# Tuning a nanobody against an Apea-like HEPN domain-containing protein

The target is an Apea-like HEPN domain-containing protein from Pseudomonadota.

Target sequence: MVFPHVPLPEQLTYEFLGTFARCEYALKCSGFAKGGQKSVEADWDKFAIDIAWHFSRVKAEDFKECVEYLLREPPRKQVLRDGHIEWQESAPDANLPRSQQTLLMVRRVRNNLFHGAKVWSPERSADRDRDVRLVSSALIVIKGCVALREGVQDAFRFGIF

Starting nanobody, numbered sequentially along the chain: EVQLVESGGGLVQPGGSLRLSCTASGMISPLSIMGWYRQAPGNQRELAATIIGKSYANYADSVKGRFTISRDKNTVYLQMNSLKPEDTAVYYCHLNRLDKSGRPENYWGQGTQVTVSS

Predicted structure:
Amino acid sequence: MVFPHVPLPEQLTYEFLGTFARCEYALKCSGFAKGGQKSVEADWDKFAIDIAWHFSRVKAEDFKECVEYLLREPPRKQVLRDGHIEWQESAPDANLPRSQQTLLMVRRVRNNLFHGAKVWSPERSADRDRDVRLVSSALIVIKGCVALREGVQDAFRFGIF
Amino acid sequence: EVQLVESGGGLVQPGGSLRLSCTASGMISPLSIMGWYRQAPGNQRELAATIIGKSYANYADSVKGRFTISRDKNTVYLQMNSLKPEDTAVYYCHLNRLDKSGRPENYWGQGTQVTVSS
């Protein structure tokens, strides 16, 4: 039977996915785009490198705690092995700037949500707390990163919803 | 070490209201999860409500619409309206926070009795 577990907060999930989408549009509008005449994508890596100096100097404790969590306890990576979906421990490349490592983990949180996994595990309260923390951390981080680049922040505020 | 200090329990008639509060000692952060669990005699302890940060709340189906959880810094509140005899239980404040190594730690209050009877 369906069990009496408290699900992941829908408002948190909605806000994160919406914020992520607005950020992608803001990046495209602010010089952090790649592609050509037929398609355009947000250039997250270019953005991460651009903000790296400011990222390393953010003083807000909430932001720093969320960055630390994402990097020390990164979301697992969904992989295909022998025709089956598996979840792999996969730390980001330590040689990259911390801004880039962190935003890669934010994107992995979005991918795990969007592709049907898996921040939902109503049978396990520990997994629920883990997923809530991952999504909350990713949301705080992406908002903080947007604020580090004036052009991106402006596009984020006035971009298409 | 974190201590949780609860207050606000008591005896109330069906349909009445109570407000529980719980204050955590020490540092807590937006990644801390605070909440209330309850345990009626003969039952397992069950979740009533949780909150992460200031605003992202979850509720058990049995209390949804009647209970409201909120948080101000280190203090979490549970506003309990339209109380029913079935809500009679010991209510425990709960904190799940990350230690210095990023691992979750659980802390529990001593419990406060809520009794709903005529």
């Amino acid at each position: 039977m369906v069990f009496p577990h408290v699900p992941l907060p829908e408002q948190l999930t909605y806000e994160f996915l919406g914020t992520f989408a607005r950020c992608e549009y803001a990046l495209k509008c602010s010089g952090f785009a790649k592609g050509g005449q037929k398609s355009v994508e947000a250039d997250w890596d270019k953005f991460a490198i651009d903000i790296a100096w400011h990222f390393s100097r953010v003083k807000a404790e909430d932001f720093k705690e969320c960055v630390e969590y994402l990097l020390r306890e990164p979301p697992r990576k969904q992989v295909l092995r022998d025709g089956h979906i598996e979840w792999q421990e996969s730390a980001p490349d330590a040689n990259l700037p911390r801004s880039q490592q962190t935003l890669l983990m934010v994107r992995r949180v979005r991918n795990n949500l969007f592709h049907g996994a898996k921040v939902w595990s109503p049978e396990r309260s520990a997994d629920r707390d883990r997923d809530v923390r991952l999504v909350s951390s990713a949301l705080i981080v992406i908002k903080g990163c947007v604020a580090l680049r004036e052009g991106v922040q402006d596009a984020f505020r006035f971009g298409i919803f | 070490e974190v201590q949780l200090v609860e207050s606000g329990g008591g005896l109330v008639q069906p349909g009445g209201s109570l407000r529980l509060s719980c204050t955590a000692s020490g540092m807590i952060s937006p990644l801390s999860i605070m909440g209330w669990y309850r345990q009626a005699p003969g039952n397992q302890r069950e979740l009533a409500a949780t909150i992460i940060g200031k605003s992202y709340a979850n509720y058990a189906d049995s209390v949804k619409g009647r209970f409201t959880i909120s948080r101000d810094k280190n203090t979490v509140y549970l506003q309990m309206n339209s109380l029913k005899p079935e809500d009679t239980a010991v209510y425990y404040c709960h904190l799940n926070r990350l230690d210095k190594s990023g691992r979750p730690e659980n802390y529990w209050g001593q419990g406060t009795q809520v009794t709903v009877s005529s």

All structures and outcomes here are computed predictions that have not been verified by measurement.

## CDR3 and target Arg133

Step 1 is p.Asn106His, and the variant shows improved predicted binding. Neither side chain makes a steady contact with the target from this CDR3 position, so the contacts don't explain the gain. This variant becomes the parent, the best design so far and the basis for the next comparison.

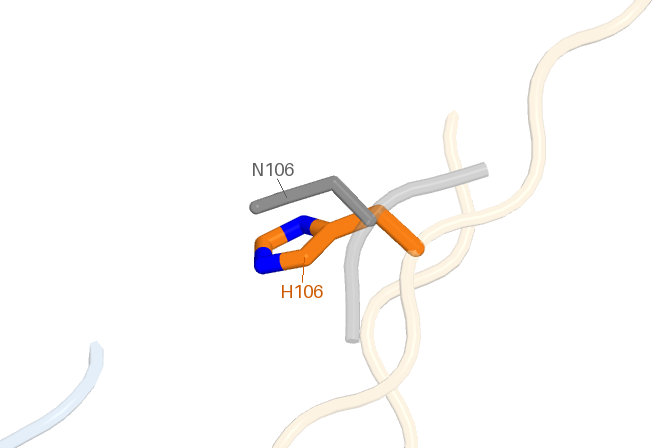
The p.Asn106His site, with the old side chain gray and the new one orange; target residues, blue in close-ups, are too distant to be drawn here. Dashes in these pictures mark polar contacts in a single prediction; the text counts only contacts that most of the models share.

Step 2, p.Asn96Tyr, is predicted to be strongly unfavorable. In the parent, binder Asn96 hydrogen-bonds to target Asp129 and Arg133, with a backbone hydrogen bond to that arginine as well. With tyrosine, the binder cannot be placed confidently on the target. A compact amide probably fits this polar network where a bulky ring cannot, and the parent keeps Asn96.

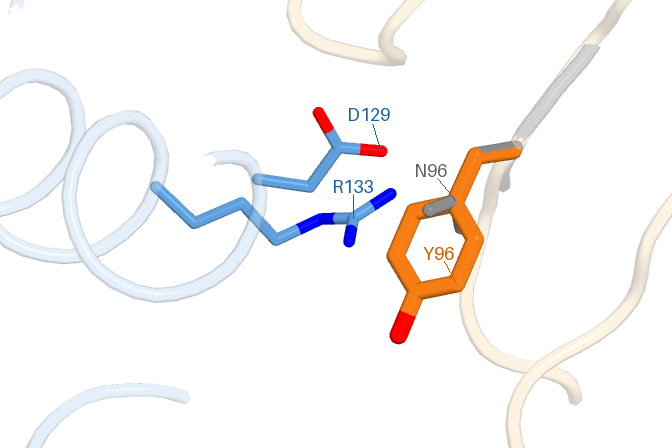
The p.Asn96Tyr variant laid onto the parent's pose, with target Asp129 and Arg133.

In step 3, the binder undergoes p.Arg97Lys, and the complex is expected to form about as readily. Both side chains only graze target Arg133, and the swap preserves the positive charge. Elsewhere, binder Leu31 gains packing against that same target arginine, to no evident benefit. The parent keeps Arg97.

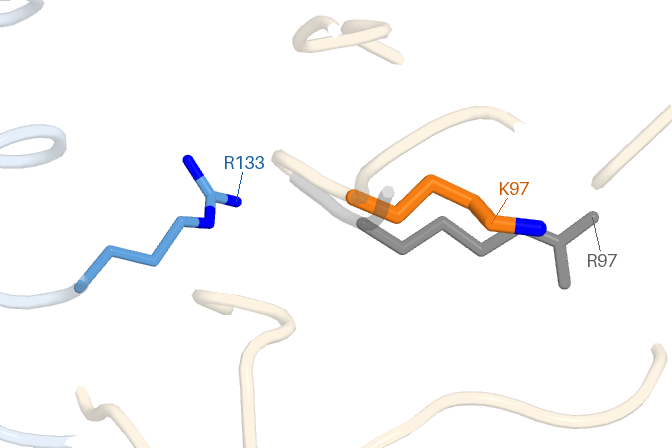
The p.Arg97Lys site beside target Arg133.

## CDR2 and the target's N-terminal loop

Step 4, p.Asn58Tyr, gives a gain in predicted affinity. Binder Asn58 hydrogen-bonds to the backbone of target Pro7, whereas the tyrosine rests against target Pro7 and Arg128. Proline rings and arginine side chains both offer good surfaces for an aromatic ring, so the packing plausibly outweighs the lost bond. The mutation is carried forward.

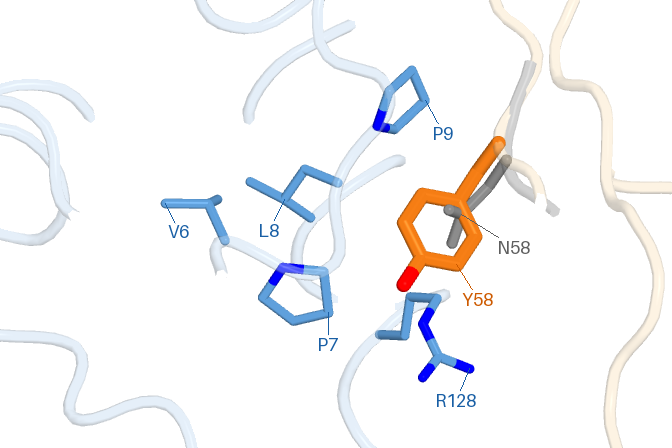
The p.Asn58Tyr site with target Val6, Pro7, Leu8, Pro9 and Arg128.

In step 5, p.Ala57Val appears to impair modelled binding severely. Alanine and valine each just brush target Pro9, so the contacts leave the loss unexplained. A branched side chain might disturb the neighboring binder residues Tyr56 and Tyr58, but that is a guess. The parent keeps Ala57.

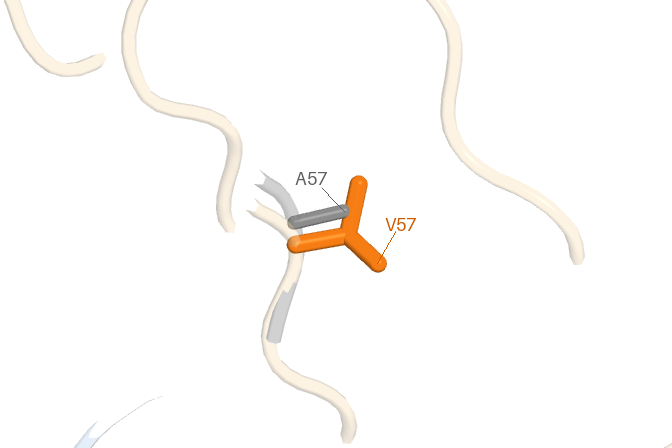
The p.Ala57Val site, with no target residue near enough to draw.

## CDR1 and CDR3 along the target helices

Step 6 combines p.Ser29Glu and p.Arg97Asn, and the variant shows greatly reduced predicted binding. In the parent, binder Ser29 hydrogen-bonds to target Glu65 and binder Arg97 lies at the edge of target Arg133; the variant has no reliable binding geometry. Putting a glutamate beside another could cause repulsion, but neither mutation is tested alone. Both are dropped.

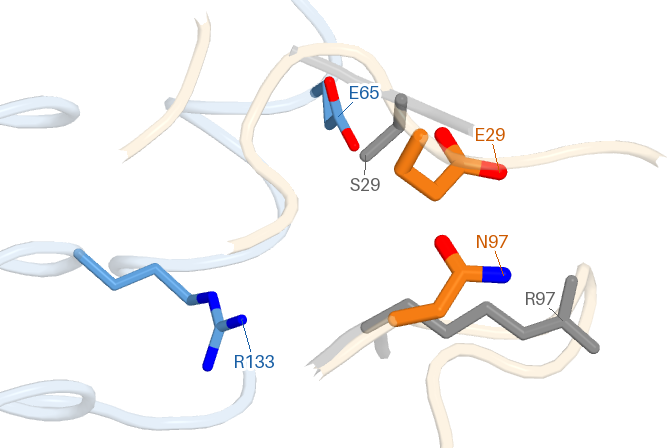
The p.Ser29Glu and p.Arg97Asn variant laid onto the parent's pose, with target Glu65 and Arg133.

Step 7, p.Leu98Arg with p.Ser101Asn, is computed to be highly unfavorable. Binder Leu98 sits against target Tyr69 and Arg133, while binder Ser101 skims target Arg72 and Glu73. No trustworthy complex emerges for the variant. I suspect the exchange of a hydrophobic side chain for a positive one beside target Arg133, although the pair cannot be separated. The parent is unchanged.

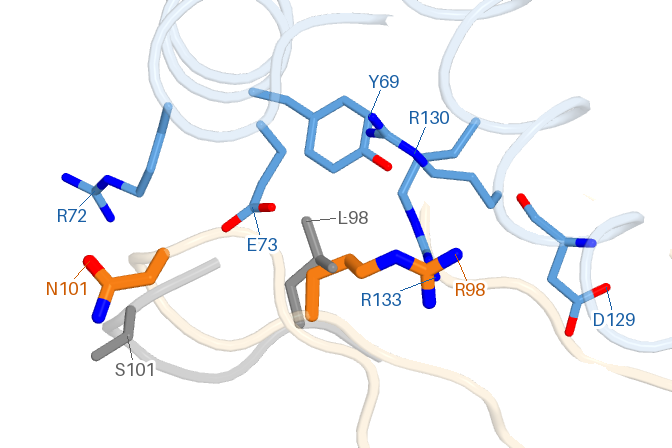
The p.Leu98Arg and p.Ser101Asn variant laid onto the parent's pose, with target Tyr69, Arg72, Glu73, Asp129, Arg130 and Arg133.

With p.Leu31Asp and p.Gly102Asn in step 8, the complex is expected to form far less readily. Binder Leu31 nestles against target Glu65, Cys66, Tyr69 and Arg133, with a backbone hydrogen bond to the last. Binder Gly102 only skirts target Tyr69, Arg72 and Glu73. The variant's placement is uncertain, but aspartate would plausibly sacrifice hydrophobic packing and bring negative charge near target Glu65. Losing the flexible glycine may also matter, and neither mutation is kept.

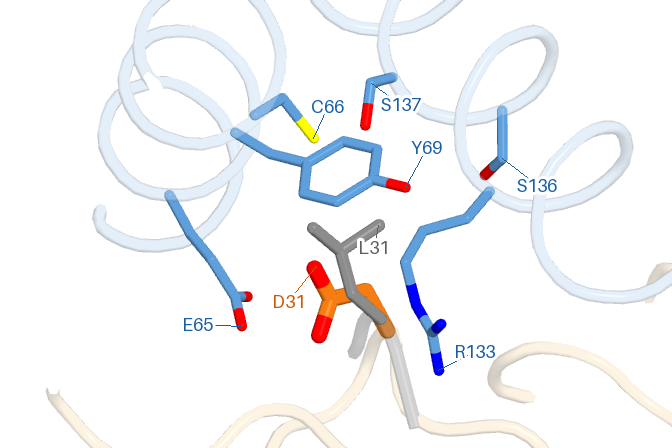
The p.Leu31Asp site laid onto the parent's pose, with target Glu65, Cys66, Tyr69, Arg133, Ser136 and Ser137.

## Around target Arg128 and Asp129

Step 9, p.Tyr58Leu with p.Ser101Tyr, gives essentially no change in predicted affinity. Binder Leu58 retains the packing against target Pro7 and Arg128 and adds target Pro9, while binder Tyr101 only grazes target Arg72. Binder Tyr37 also gains a hydrogen bond to target Arg128. This suggests that position 58 needs a packing surface more than aromaticity, though the mutations could offset each other. The parent stays as it is.

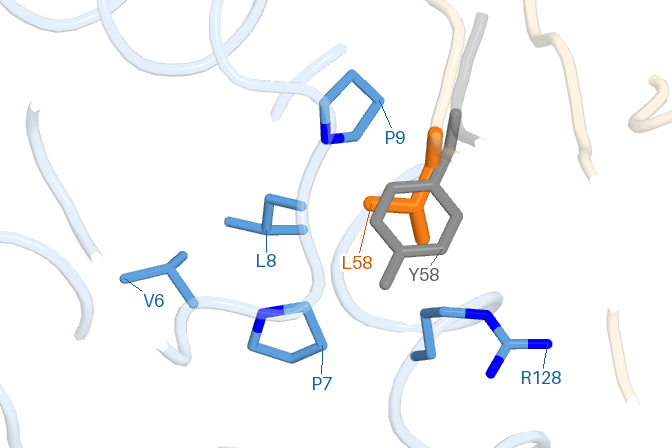
The p.Tyr58Leu site with target Val6, Pro7, Leu8, Pro9 and Arg128.

Step 10 pairs p.Tyr58Arg with p.Asn96Asp, and the variant shows much weaker predicted binding. At stake are the tyrosine's packing against target Pro7 and Arg128 and the asparagine's hydrogen bonds to target Asp129 and Arg133. No dependable complex is found. Either mutation could be responsible, since each would bring like charges together: arginine near target Arg128, aspartate near target Asp129. Both are discarded.

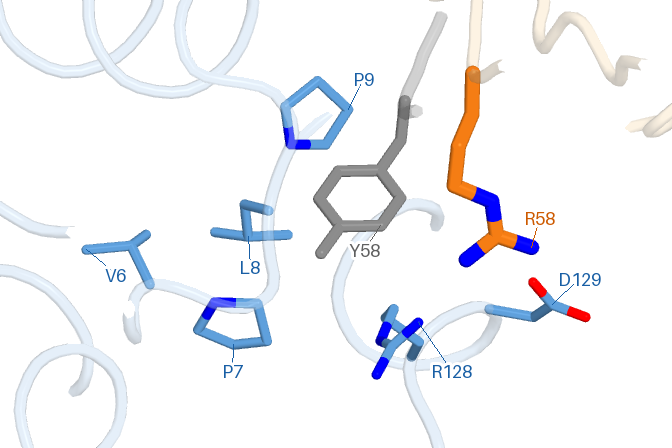
The p.Tyr58Arg site with target Val6, Pro7, Leu8, Pro9, Arg128 and Asp129.

Step 11, p.His94Ile, is modelled as very unfavorable. Binder His94, at the base of CDR3, makes only glancing contact with target Asp129, yet the variant cannot be positioned with confidence. So slight a contact hardly explains the loss; perhaps histidine supports the loop's shape or suits the polar surroundings. The parent keeps His94.

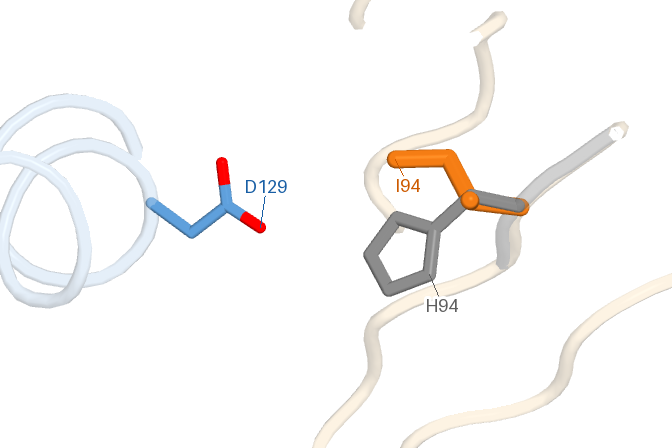
The p.His94Ile variant laid onto the parent's pose, with target Asp129.

## The surface around target Ile140 and Tyr69

In step 12, the binder undergoes p.Ile28Leu and p.Pro30Ile, and the complex is expected to form more readily. Binder position 28 has no stable target contact before or after. Binder Pro30 leans on target Asp62 in the parent, and its replacement reaches target Ile140 as well. That hydrophobic contact is a plausible source of the gain, but CDR1 may also change shape, and neither mutation is isolated. Both are carried forward.

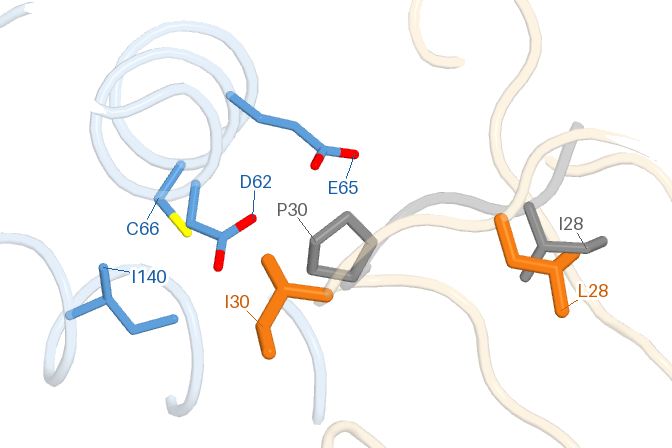
The p.Pro30Ile and p.Ile28Leu sites with target Asp62, Glu65, Cys66 and Ile140.

Step 13, p.Leu31Tyr with p.Leu98Phe, brings a large loss in predicted affinity. Binder Leu31 fits against target Glu65, Cys66 and Tyr69, and binder Leu98 against target Tyr69 and Arg133. With both made aromatic, the model settles on no convincing arrangement. At least one site probably lacks room for a ring, so hydrophobic character alone seems insufficient. The parent keeps both leucines.

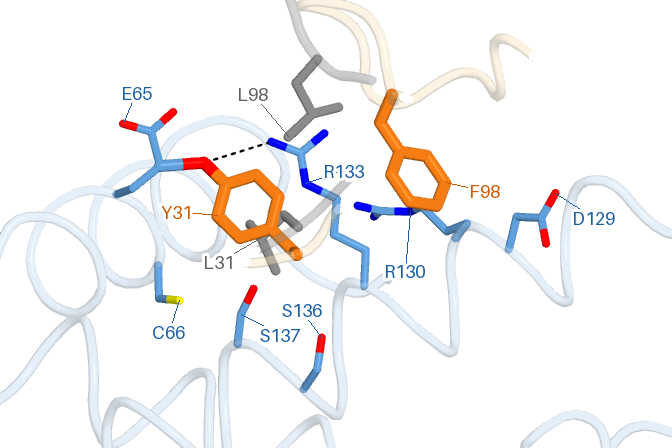
The p.Leu31Tyr and p.Leu98Phe variant laid onto the parent's pose, with target Glu65, Cys66, Asp129, Arg130, Arg133, Ser136 and Ser137.

## The CDR3 tip and target Arg72

In step 14, p.Gly102Val appears to have little effect on modelled binding. Valine turns glycine's glancing contacts with target Tyr69 and Arg72 into real packing, but binder Lys100 loses its backbone hydrogen bond to target Arg72. The two changes may cancel, and the parent keeps Gly102.

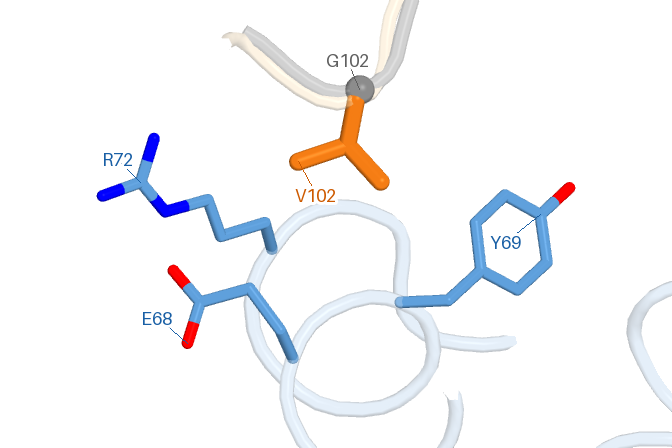
The p.Gly102Val site with target Glu68, Tyr69 and Arg72.

Step 15 is p.Ser101Asp, and the variant shows roughly unchanged predicted binding. Serine brushes target Arg72 and Glu73, while aspartate brushes only the arginine. The opposite charges probably meet too loosely to help. The mutation is not kept.

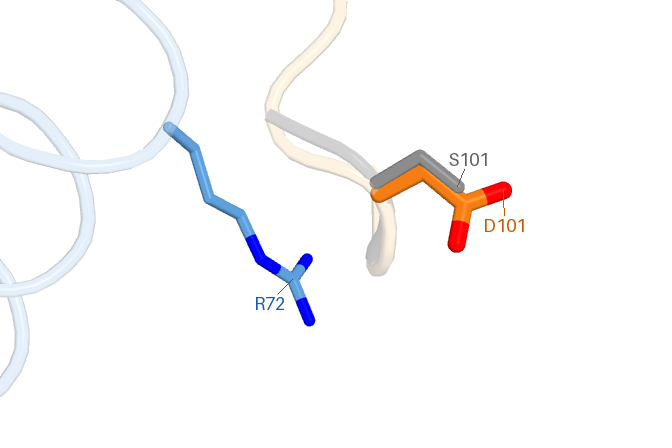
The p.Ser101Asp site beside target Arg72.

## The whole interface

The best design is the step 12 variant, carrying p.Ile28Leu, p.Pro30Ile, p.Asn58Tyr and p.Asn106His. It is predicted to bind far better than the starting nanobody, and its interface is modelled with confidence.

Final sequence: EVQLVESGGGLVQPGGSLRLSCTASGMLSILSIMGWYRQAPGNQRELAATIIGKSYAYYADSVKGRFTISRDKNTVYLQMNSLKPEDTAVYYCHLNRLDKSGRPEHYWGQGTQVTVSS

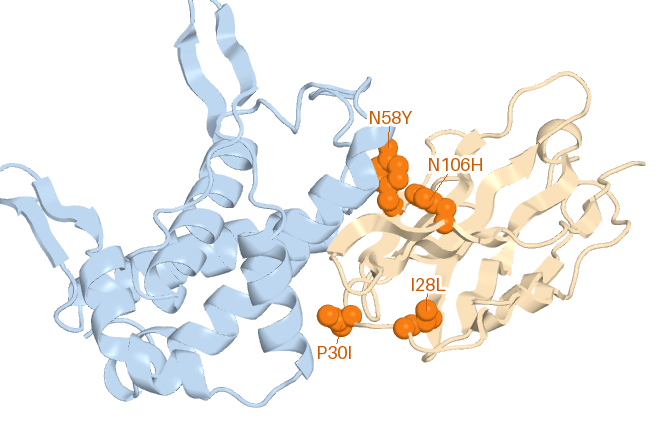
The final complex, with the target pale blue, the binder pale orange and the side chains that differ from the start as orange spheres.

The predictions favor a binder that surrounds target Arg133, with a compact amide at binder position 96 for hydrogen bonding and leucines at 31 and 98 against target Tyr69. On the flanks, they favor an uncharged packing residue at binder position 58, tyrosine or possibly leucine, and isoleucine at 30, tested only alongside leucine at 28. Binder His106 is favored for reasons the contacts don't reveal.

Binder Ser29 supplies a small polar partner for target Glu65. Binder Ile33, Ile52 and Tyr56 add packing, and binder Tyr56 and Lys100 hydrogen-bond to target Glu15 and Arg72 respectively, though alternatives at 33, 52, 56 and 100 are untested.

In the binder, the predictions argue against tyrosine at 96, valine at 57 and isoleucine at 94, and the last two show that a light contact does not make a position safe to change. Paired mutations also caution against making both 31 and 98 aromatic, and against placing like charges beside target Glu65, Arg128, Asp129 or Arg133. The CDR3 tip tolerates aspartate at 101 or valine at 102, but neither improves predicted binding.